Editing an antibody Fv against a PadR family regulator

The target is a DNA-binding transcriptional regulator of the PadR family, from Bacteroidota.

Target sequence: MAISNELFKGTLQTIILHLLSENERMYGYEITQKVKSVTQGELLLKEGALYPALHKLEAAGLLETSTEIVDNRLRKYYALSKDGKAEVLNKLQEARDFIQNLQLLLNLKPSY

Starting Fv, with VH and VL each numbered sequentially: VH: QVQLQESGPGLVKPSETLSLTCTVSGFPVTSHNLHWVRQAPGKGLEWLGVIITSGITAYNTPFTSRLTISVDTSKNQFSLKLSSVTAADTAVYYCARALETYFDHWGQGTLVTVSS VL: EIVLTQSPDFQSVTPKEKVTITCRASQSVGTDLHWYQQKPDQSPKLLIKHASTLDSGIPSRFSGSGSGTDFTLTINSLEAEDAATYYCQQTYELPWTFGQGTKLEIK

Backbone model:
């Protein structure tokens, strides 16, 4: 993992909710590939971190799941529930606030 | 703890129906795709079919007319029925679960012999 | 249907040696290929998922590589407990299929 486990903690759920807010539904491998694509390979989301986070979000009622046979392939899809759609805005605001405070505390500056 | 366990008669007469039950614990049968795989003595693994979480089934081509996979949510079990059996159906039968792809848990396997 | 062909069918090997098993798919399966180990009178056990990812608790002497049609399982320093039959499996499309198996024995 390119980022330490502590820095990644908590942001993974927000990342998942955000990706599912931009895509009607996604299956697990598709989520890993989207994270890799958006970050140009700098962030690699492994199954060992992904599926526990998906389970937590599902247990919290924020995701809906379905299994389908699509083009002769088995897929388990994840989508935002009604509660998940409402929660994504809160999670994005929390992430914004955290990043701003972290930049202040660590004296970090954007590279552009 | 996740466990799967096959049960059923070990001996079935030719032309009759082979019937097996997989009892599942540690997860509800509705949360994963549930598969049957068999292995003839001294031979390789053969995928038989799946029942997915919606209740839709898919079967391997040679078995489409003879195989039925079903689920009983009240007992947390799923089952296999294979009709019109012959000696070629003698095998160890495994139940297995998958979230999407690979089998992360297998049953112990049960030998079913088709013989007069 | 996608046919998986393993090579070799059988190999008798000396402990501590490197063992290589191949699996060739009749058409591309991407990385939806998995490896199982089966010891006599036991259920198969998942070793490697998605071509190259070791399952939890599997010794690091096992490794997998490949994508598309050509895949390899490697045991870098064979232990006596590794005597077993090894199967590849594709989950790219239904019906799911297994290779015919590779049996490893200890000399």
């Amino acid at each position: 993992m390119a980022i330490s486990n502590e820095l990644f903690k908590g942001t993974l759920q927000t990342i998942i909710l955000h990706l599912l807010s931009e895509n009607e539904r996604m299956y697990g491998y598709e989520i890993t590939q989207k994270v890799k694509s958006v970050t140009q390979g700098e962030l690699l989301l492994k199954e060992g971190a992904l599926y526990p986070a998906l389970h937590k979000l599902e247990a919290a009622g924020l995701l809906e799941t379905s299994t389908e046979i699509v083009d002769n392939r088995l897929r388990k899809y994840y989508a935002l529930s009604k509660d998940g759609k409402a929660e994504v805005l809160n999670k994005l605001q929390e992430a914004r606030d955290f990043i701003q405070n972290l930049q202040l505390l660590l004296n970090l500056k954007p590279s552009y | 703890q996740v466990q799967l366990q096959e049960s059923g008669p070990g001996l079935v007469k030719p032309s009759e129906t082979l019937s097996l039950t997989c009892t599942v614990s540690g997860f509800p049968v509705t949360s994963h795709n549930l598969h049957w795989v068999r292995q003839a003595p001294g031979k390789g693994l053969e995928w038989l079919g799946v029942i997915i979480t919606s209740g839709i089934t898919a079967y391997n081509t040679p078995f489409t007319s003879r195989l039925t996979i079903s689920v009983d949510t009240s007992k947390n079990q799923f089952s296999l029925k294979l009709s019109s059996v012959t000696a070629a159906d003698t095998a160890v039968y495994y139940c297995a679960r998958a979230l999407e792809t690979y089998f992360d848990h297998w049953g112990q396997g049960t030998l079913v012999t088709v013989s007069s | 249907e996608i046919v998986l062909t393993q090579s070799p069918d059988f190999q008798s090997v000396t402990p501590k040696e490197k063992v290589t098993i191949t699996c060739r798919a009749s058409q591309s399966v991407g990385t939806d290929l998995h490896w199982y180990q089966q010891k006599p009178d036991q259920s198969p056990k998942l070793l490697i998922k998605h071509a190259s990812t070791l399952d939890s608790g599997i010794p690091s002497r096992f490794s997998g590589s490949g994508s598309g049609t050509d895949f390899t399982l490697t045991i870098n320093s064979l232990e006596a407990e590794d005597a077993a039959t090894y199967y590849c499996q594709q989950t790219y499309e239904l019906p799911w299929t297994f290779g015919q198996g590779t049996k490893l024995e200890i000399k």

All structures and binding outcomes here come from computation, not from experiment.

1. Problem: VH L99W and E100H alter CDR-H3, where L99 rests on target K76 and E100 grazes target Y51, L74, R75 and K76. Is the variant a predicted improvement over the starting design? Solution: No, it is on par, so the start remains the working design. W99 contacts target Y51, H55, K76 and Y78 and hydrogen-bonds to E58 and K76, while H100 lies against target L74, R75 and K76. Why these added contacts bring no gain is unclear.

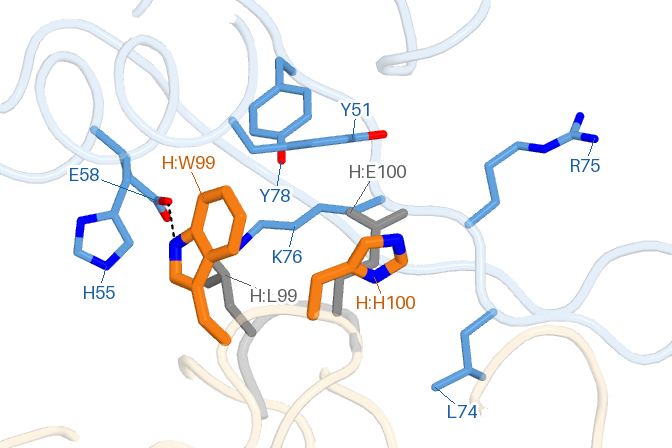
VH L99W and E100H near target Y51, H55 and K76, with old side chains gray, new ones orange and target residues blue. In every panel, a dashed line is a polar contact in that particular model; the text goes by what most predictions agree on, which may be fewer bonds.

2. Problem: VL D32 has no stable contact, and VL E93 brushes target N72 and R73. Do D32F and E93K improve predicted recognition? Solution: No, it is about the same, and neither is kept. F32 reaches target Y27 and R75, while K93 stays peripheral. Contacts elsewhere are both gained and lost, and may cancel out.

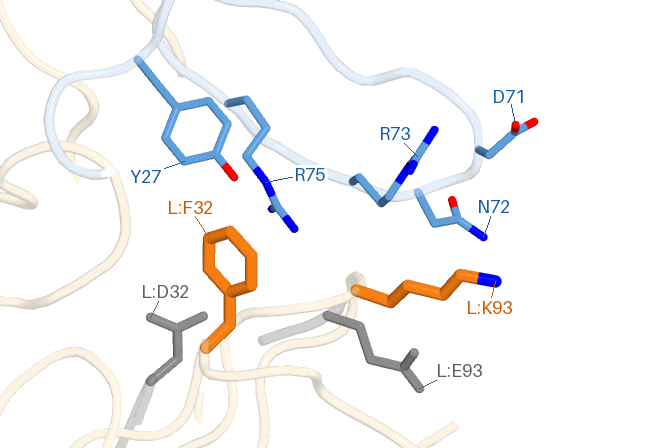
VL E93K and D32F near target Y27, N72, R73 and R75.

3. Problem: VH E100R replaces the glutamate skimming target Y51 and L74 to K76, and VH Y102F replaces a residue without a steady partner. Does predicted binding go down? Solution: Yes, sharply, and both are dropped. The variant cannot be placed reliably. Arginine may be repelled by target R75 and K76, though its effect is not isolated.

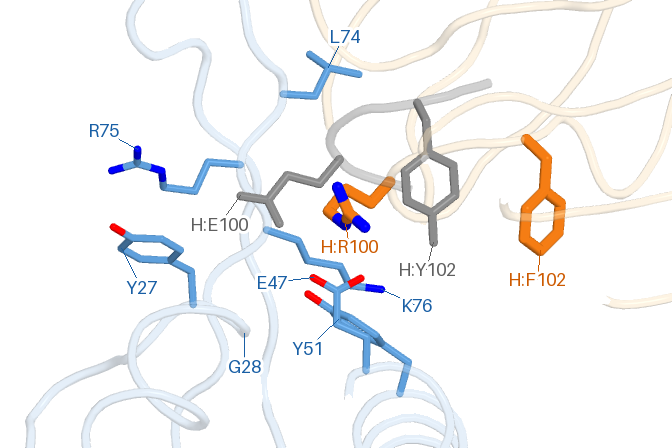
VH E100R and Y102F with target Y51, R75 and K76.

4. Problem: VL D32 lacks a steady partner, VL Y92 leans on target R73, and VL E93 grazes target N72 and R73. Are D32Q, Y92A and E93Y a predicted improvement? Solution: No, they are a step backward and are discarded. Y93 contacts and hydrogen-bonds to target R73, but A92 hardly reaches it, and Q32 only brushes target E47. Losing the ring at VL 92 may cost more than Y93 returns.

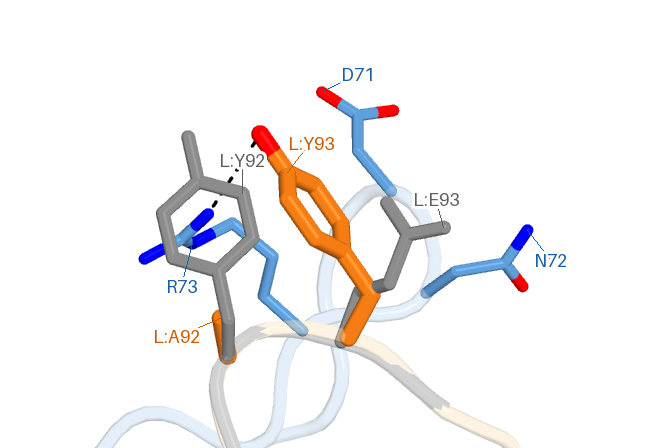
VL E93Y and Y92A near target D71, N72 and R73.

5. Problem: VH I52 in CDR-H2 nestles against target T67, E68, I69 and L74, while VH Y102 makes no lasting contact. Do I52N and Y102K improve predicted recognition? Solution: No, it worsens greatly, and neither is kept. No dependable pose emerges. Polar asparagine plausibly suits the greasy target I69 and L74 poorly, but the lysine may contribute.

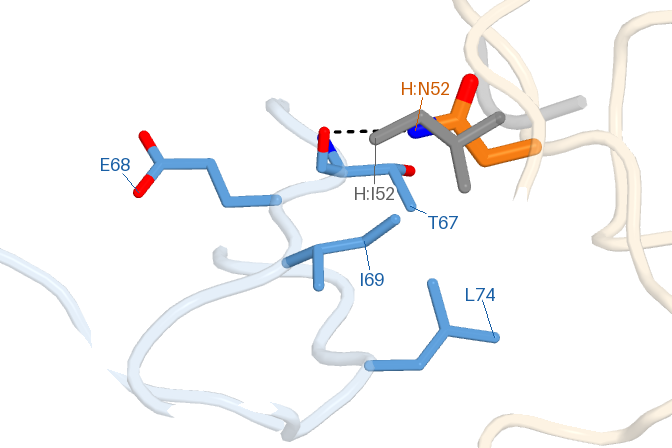
VH I52N with target T67, E68, I69 and L74.

6. Problem: VH E100F alters the light contact around target K76. VL L94H replaces a leucine that touches target I69, N72 and L74 and hydrogen-bonds to N72 through its backbone. Does predicted binding fall? Solution: Yes, steeply, and both are dropped. The pose is uncertain, so poor accommodation of either ring is only a guess.

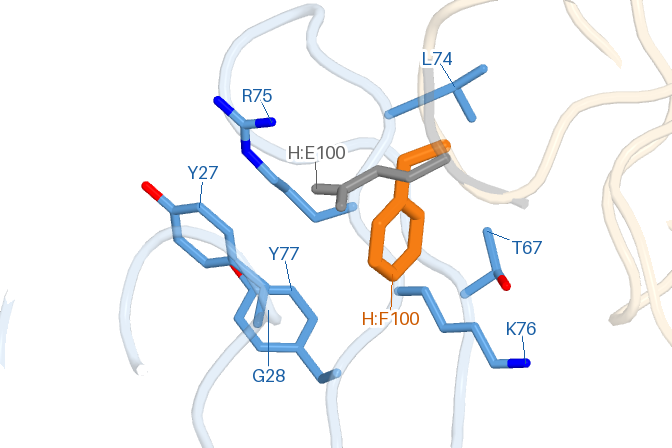
VH E100F, overlaid on the earlier pose, with target L74, R75 and K76.

7. Problem: VL H50 in CDR-L2 just reaches target E47. Is H50K a predicted improvement? Solution: No, it is on par, and histidine stays. The binder shifts, and K50 finds no steady partner. An opposite charge nearby apparently does not ensure a salt bridge.

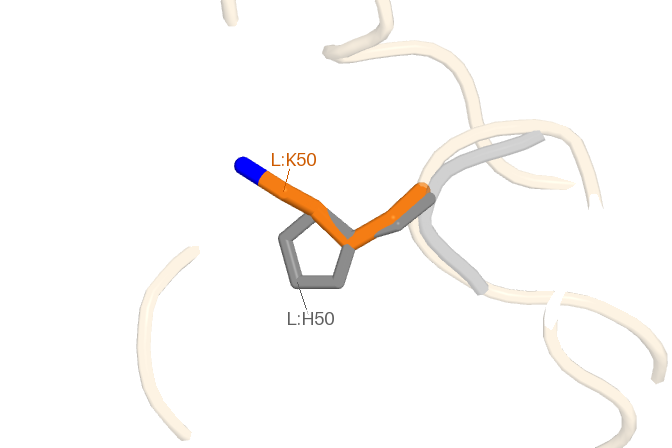
VL H50K, with no target residue close enough to draw.

8. Problem: In CDR-L3, VL Y92 lies against target R73, and VL E93 skims target N72 and R73. Do Y92D and E93I improve predicted recognition? Solution: Yes, and both join the working design. D92 forms a salt bridge with target R73, and I93 rests against that arginine. VH E100 gains a salt bridge to target K76, although VL L94 loses a hydrogen bond to target N72. The pair probably suits both the charged tip and the hydrocarbon stem of R73, but neither edit can claim the gain alone.

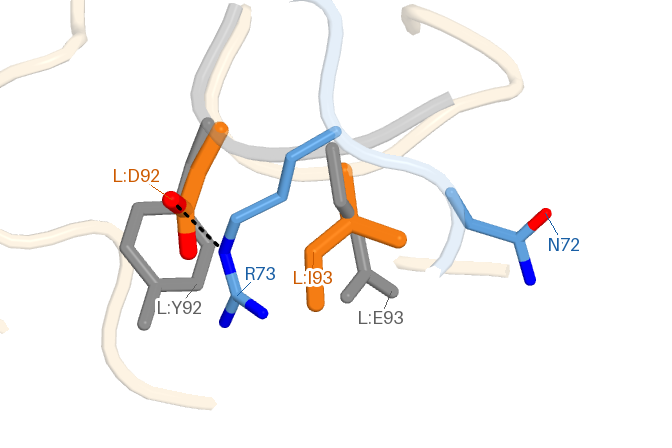
VL Y92D and E93I near target N72 and R73.

9. Problem: VH N33 touches and hydrogen-bonds to target T67, and VL D92 pairs with target R73. VH E100 now contacts target Y51, hydrogen-bonds to H55 and Y78, and pairs with K76. Do VH N33P, VH E100D and VL D92S lower predicted binding? Solution: Yes, and all are discarded. P33 keeps contact without the hydrogen bond, D100 engages only target Y51, and S92 trades its salt bridge for hydrogen bonds. Losing both charge pairs is a likely cause, with aspartate perhaps too short at VH 100.

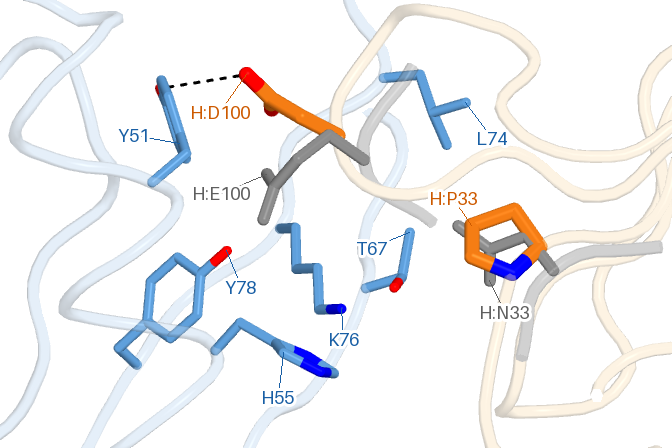
VH E100D and N33P near target Y51, H55, T67 and K76.

10. Problem: VL H50 now sits against target E47 and Y51. Is H50F a predicted improvement over the working design? Solution: Yes, and it is carried forward. F50 touches the same two residues, so new partners do not explain the gain. Its less polar ring may fit better against target Y51 and the hydrocarbon part of E47.

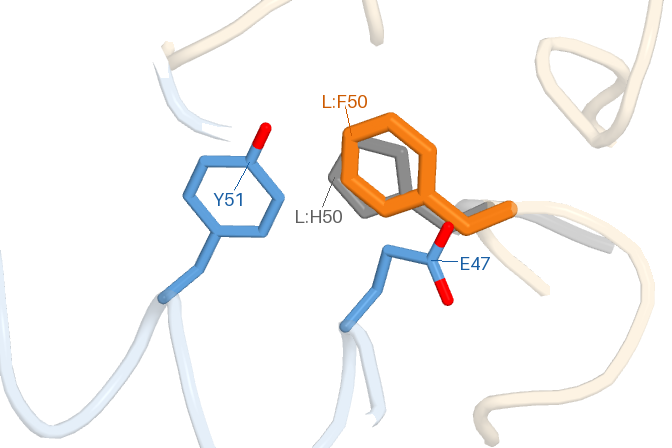
VL H50F near target E47 and Y51.

11. Problem: VH H32 in CDR-H1 has no consistent target contact. Does H32Y improve predicted recognition? Solution: No, it worsens greatly, and histidine stays. Y32 only grazes target H55, yet the pose moves, separating VH L99 from H55 and VH I52 from target E68. VH E100 swaps its hydrogen bond to target H55 for others to G28 and Y51. The larger ring may push the binder into a poorer fit.

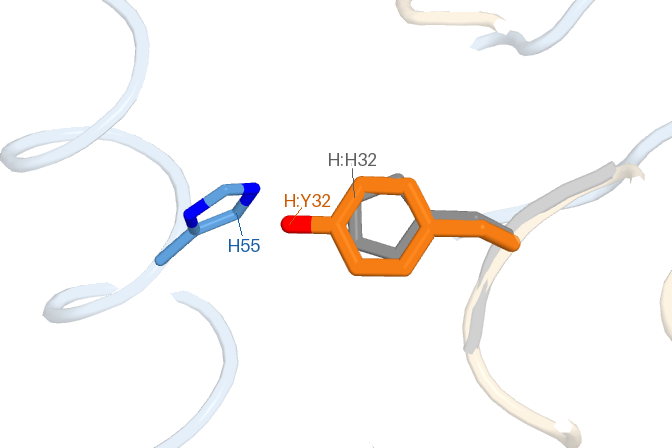
VH H32Y near target H55.

12. Problem: VH L99 rests on target H55, and its backbone hydrogen-bonds to target K76. Does L99E reduce predicted binding? Solution: No, it stays level, and leucine is retained. E99 touches and hydrogen-bonds to target H55 and forms a salt bridge with K76. It also approaches target E58, whose like charge may offset those gains.

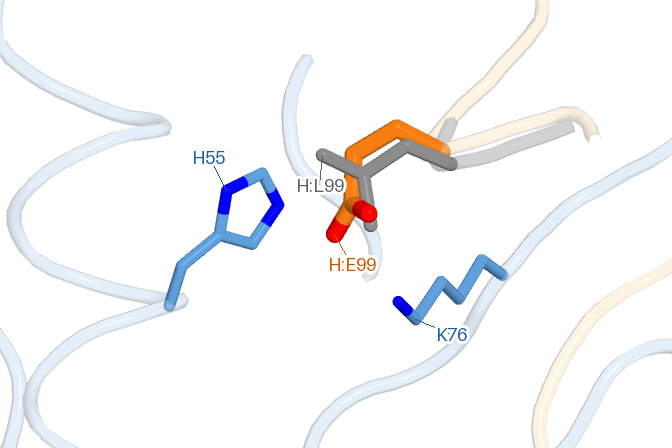
VH L99E near target H55 and K76.

13. Problem: VH N33 hydrogen-bonds to target T67, VL F50 meets target E47 and Y51, and VL I93 leans on target R73. Is N33D, with the reversions F50H and I93E, a predicted improvement? Solution: No, it is a setback, and none is kept. D33 and H50 hold the same partners, but E93 scarcely reaches target R73. Despite small gains elsewhere, VH E100 loses its salt bridge to target K76. The reversions probably contribute, as step 10 suggests for VL 50.

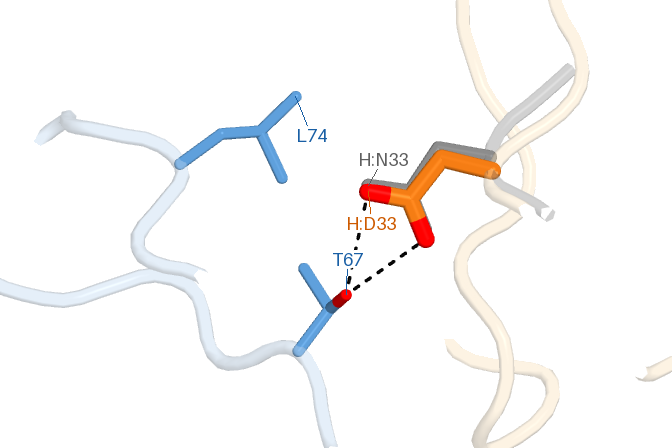
VH N33D near target T67 and L74.

14. Problem: VH I52 covers target T67, E68, I69 and L74, and VL T31 hydrogen-bonds to target E47. Do I52M and T31N improve predicted recognition? Solution: No, it becomes far worse, and both are dropped. M52 loses target E68, and N31 gives up the hydrogen bond, merely brushing target Y29. VH L99 and E100 also lose target H55. Isoleucine's branched shape may matter, but either edit could be responsible.

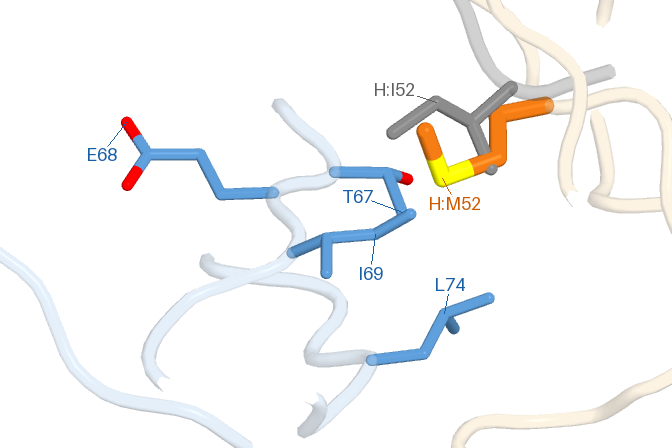
VH I52M near target T67, E68, I69 and L74.

15. Problem: VH N33 and VL T31 hydrogen-bond to target T67 and E47 respectively, while VL G30 has no steady partner. Does predicted binding go down after VH N33V, VL G30L and VL T31R? Solution: No, it goes up, and all three join the working design. V33 touches target T67 without the hydrogen bond, and L30 reaches target Y29. R31 lies along target E47 and forms a salt bridge with it. The new CDR-L1 contacts plausibly outweigh repulsion between R31 and nearby target K46, though no edit is isolated.

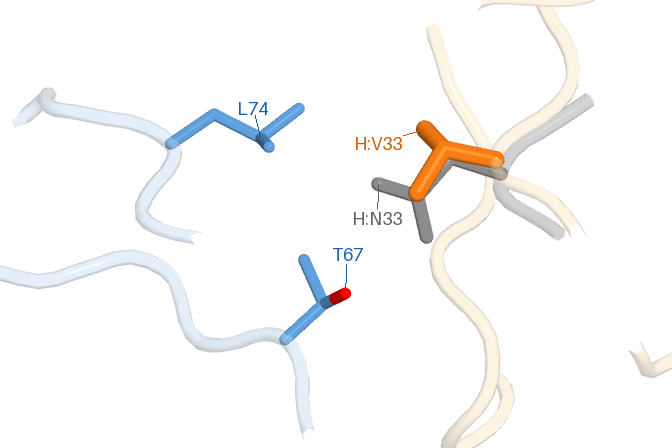
VH N33V near target T67 and L74.

16. Problem: VL F50 rests against target E47 and Y51. Is F50D a predicted improvement? Solution: No, it is a step backward, and phenylalanine stays. D50 still touches target E47 but loses Y51, which supports the idea that a nonpolar ring suits this spot.

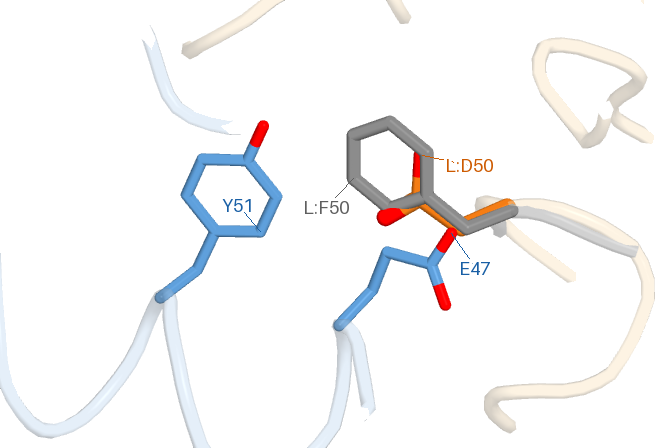
VL F50D near target E47 and Y51.

The best design comes from step 15 and is predicted to bind far better than the start, with a confidently modelled interface. It carries VH N33V and VL G30L, T31R, H50F, Y92D and E93I.

Final sequence: VH: QVQLQESGPGLVKPSETLSLTCTVSGFPVTSHVLHWVRQAPGKGLEWLGVIITSGITAYNTPFTSRLTISVDTSKNQFSLKLSSVTAADTAVYYCARALETYFDHWGQGTLVTVSS VL: EIVLTQSPDFQSVTPKEKVTITCRASQSVLRDLHWYQQKPDQSPKLLIKFASTLDSGIPSRFSGSGSGTDFTLTINSLEAEDAATYYCQQTDILPWTFGQGTKLEIK

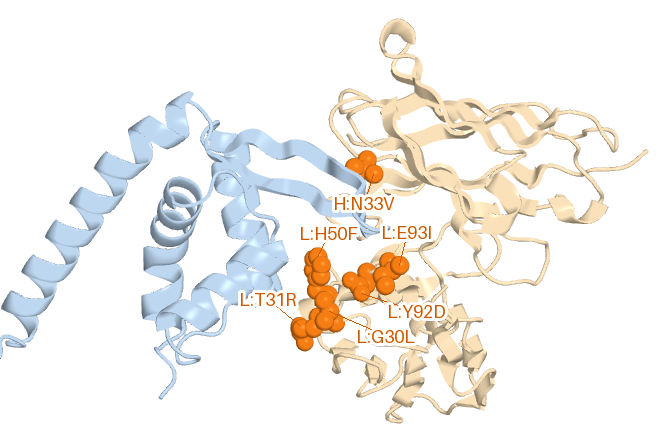
The final complex, with the target pale blue, the binder pale orange and side chains that differ from the start as orange spheres.

The predictions favor nonpolar cover for the target's strand residues T67, I69 and L74, supplied by VH V33, V50 and I52 and VL L94 and W96. The VL L94 backbone also hydrogen-bonds to target N72. On the target's helices, they favor a nonpolar ring at VL 50 against E47 and Y51, the only gain traced to a single edit. VL L30 meets target Y29, while VH 99, beside target H55, tolerates varied side chains.

The favored design also has three charge pairs: VH E100 with target K76, VL R31 with target E47, and VL D92, flanked by nonpolar I93, with target R73. The predictions argue against tyrosine at VH 32 and aspartate at VL 50. With less certainty, because those edits come in groups, they also argue against replacing VH I52 or VL L94, and against shortening VH E100 or reversing its charge.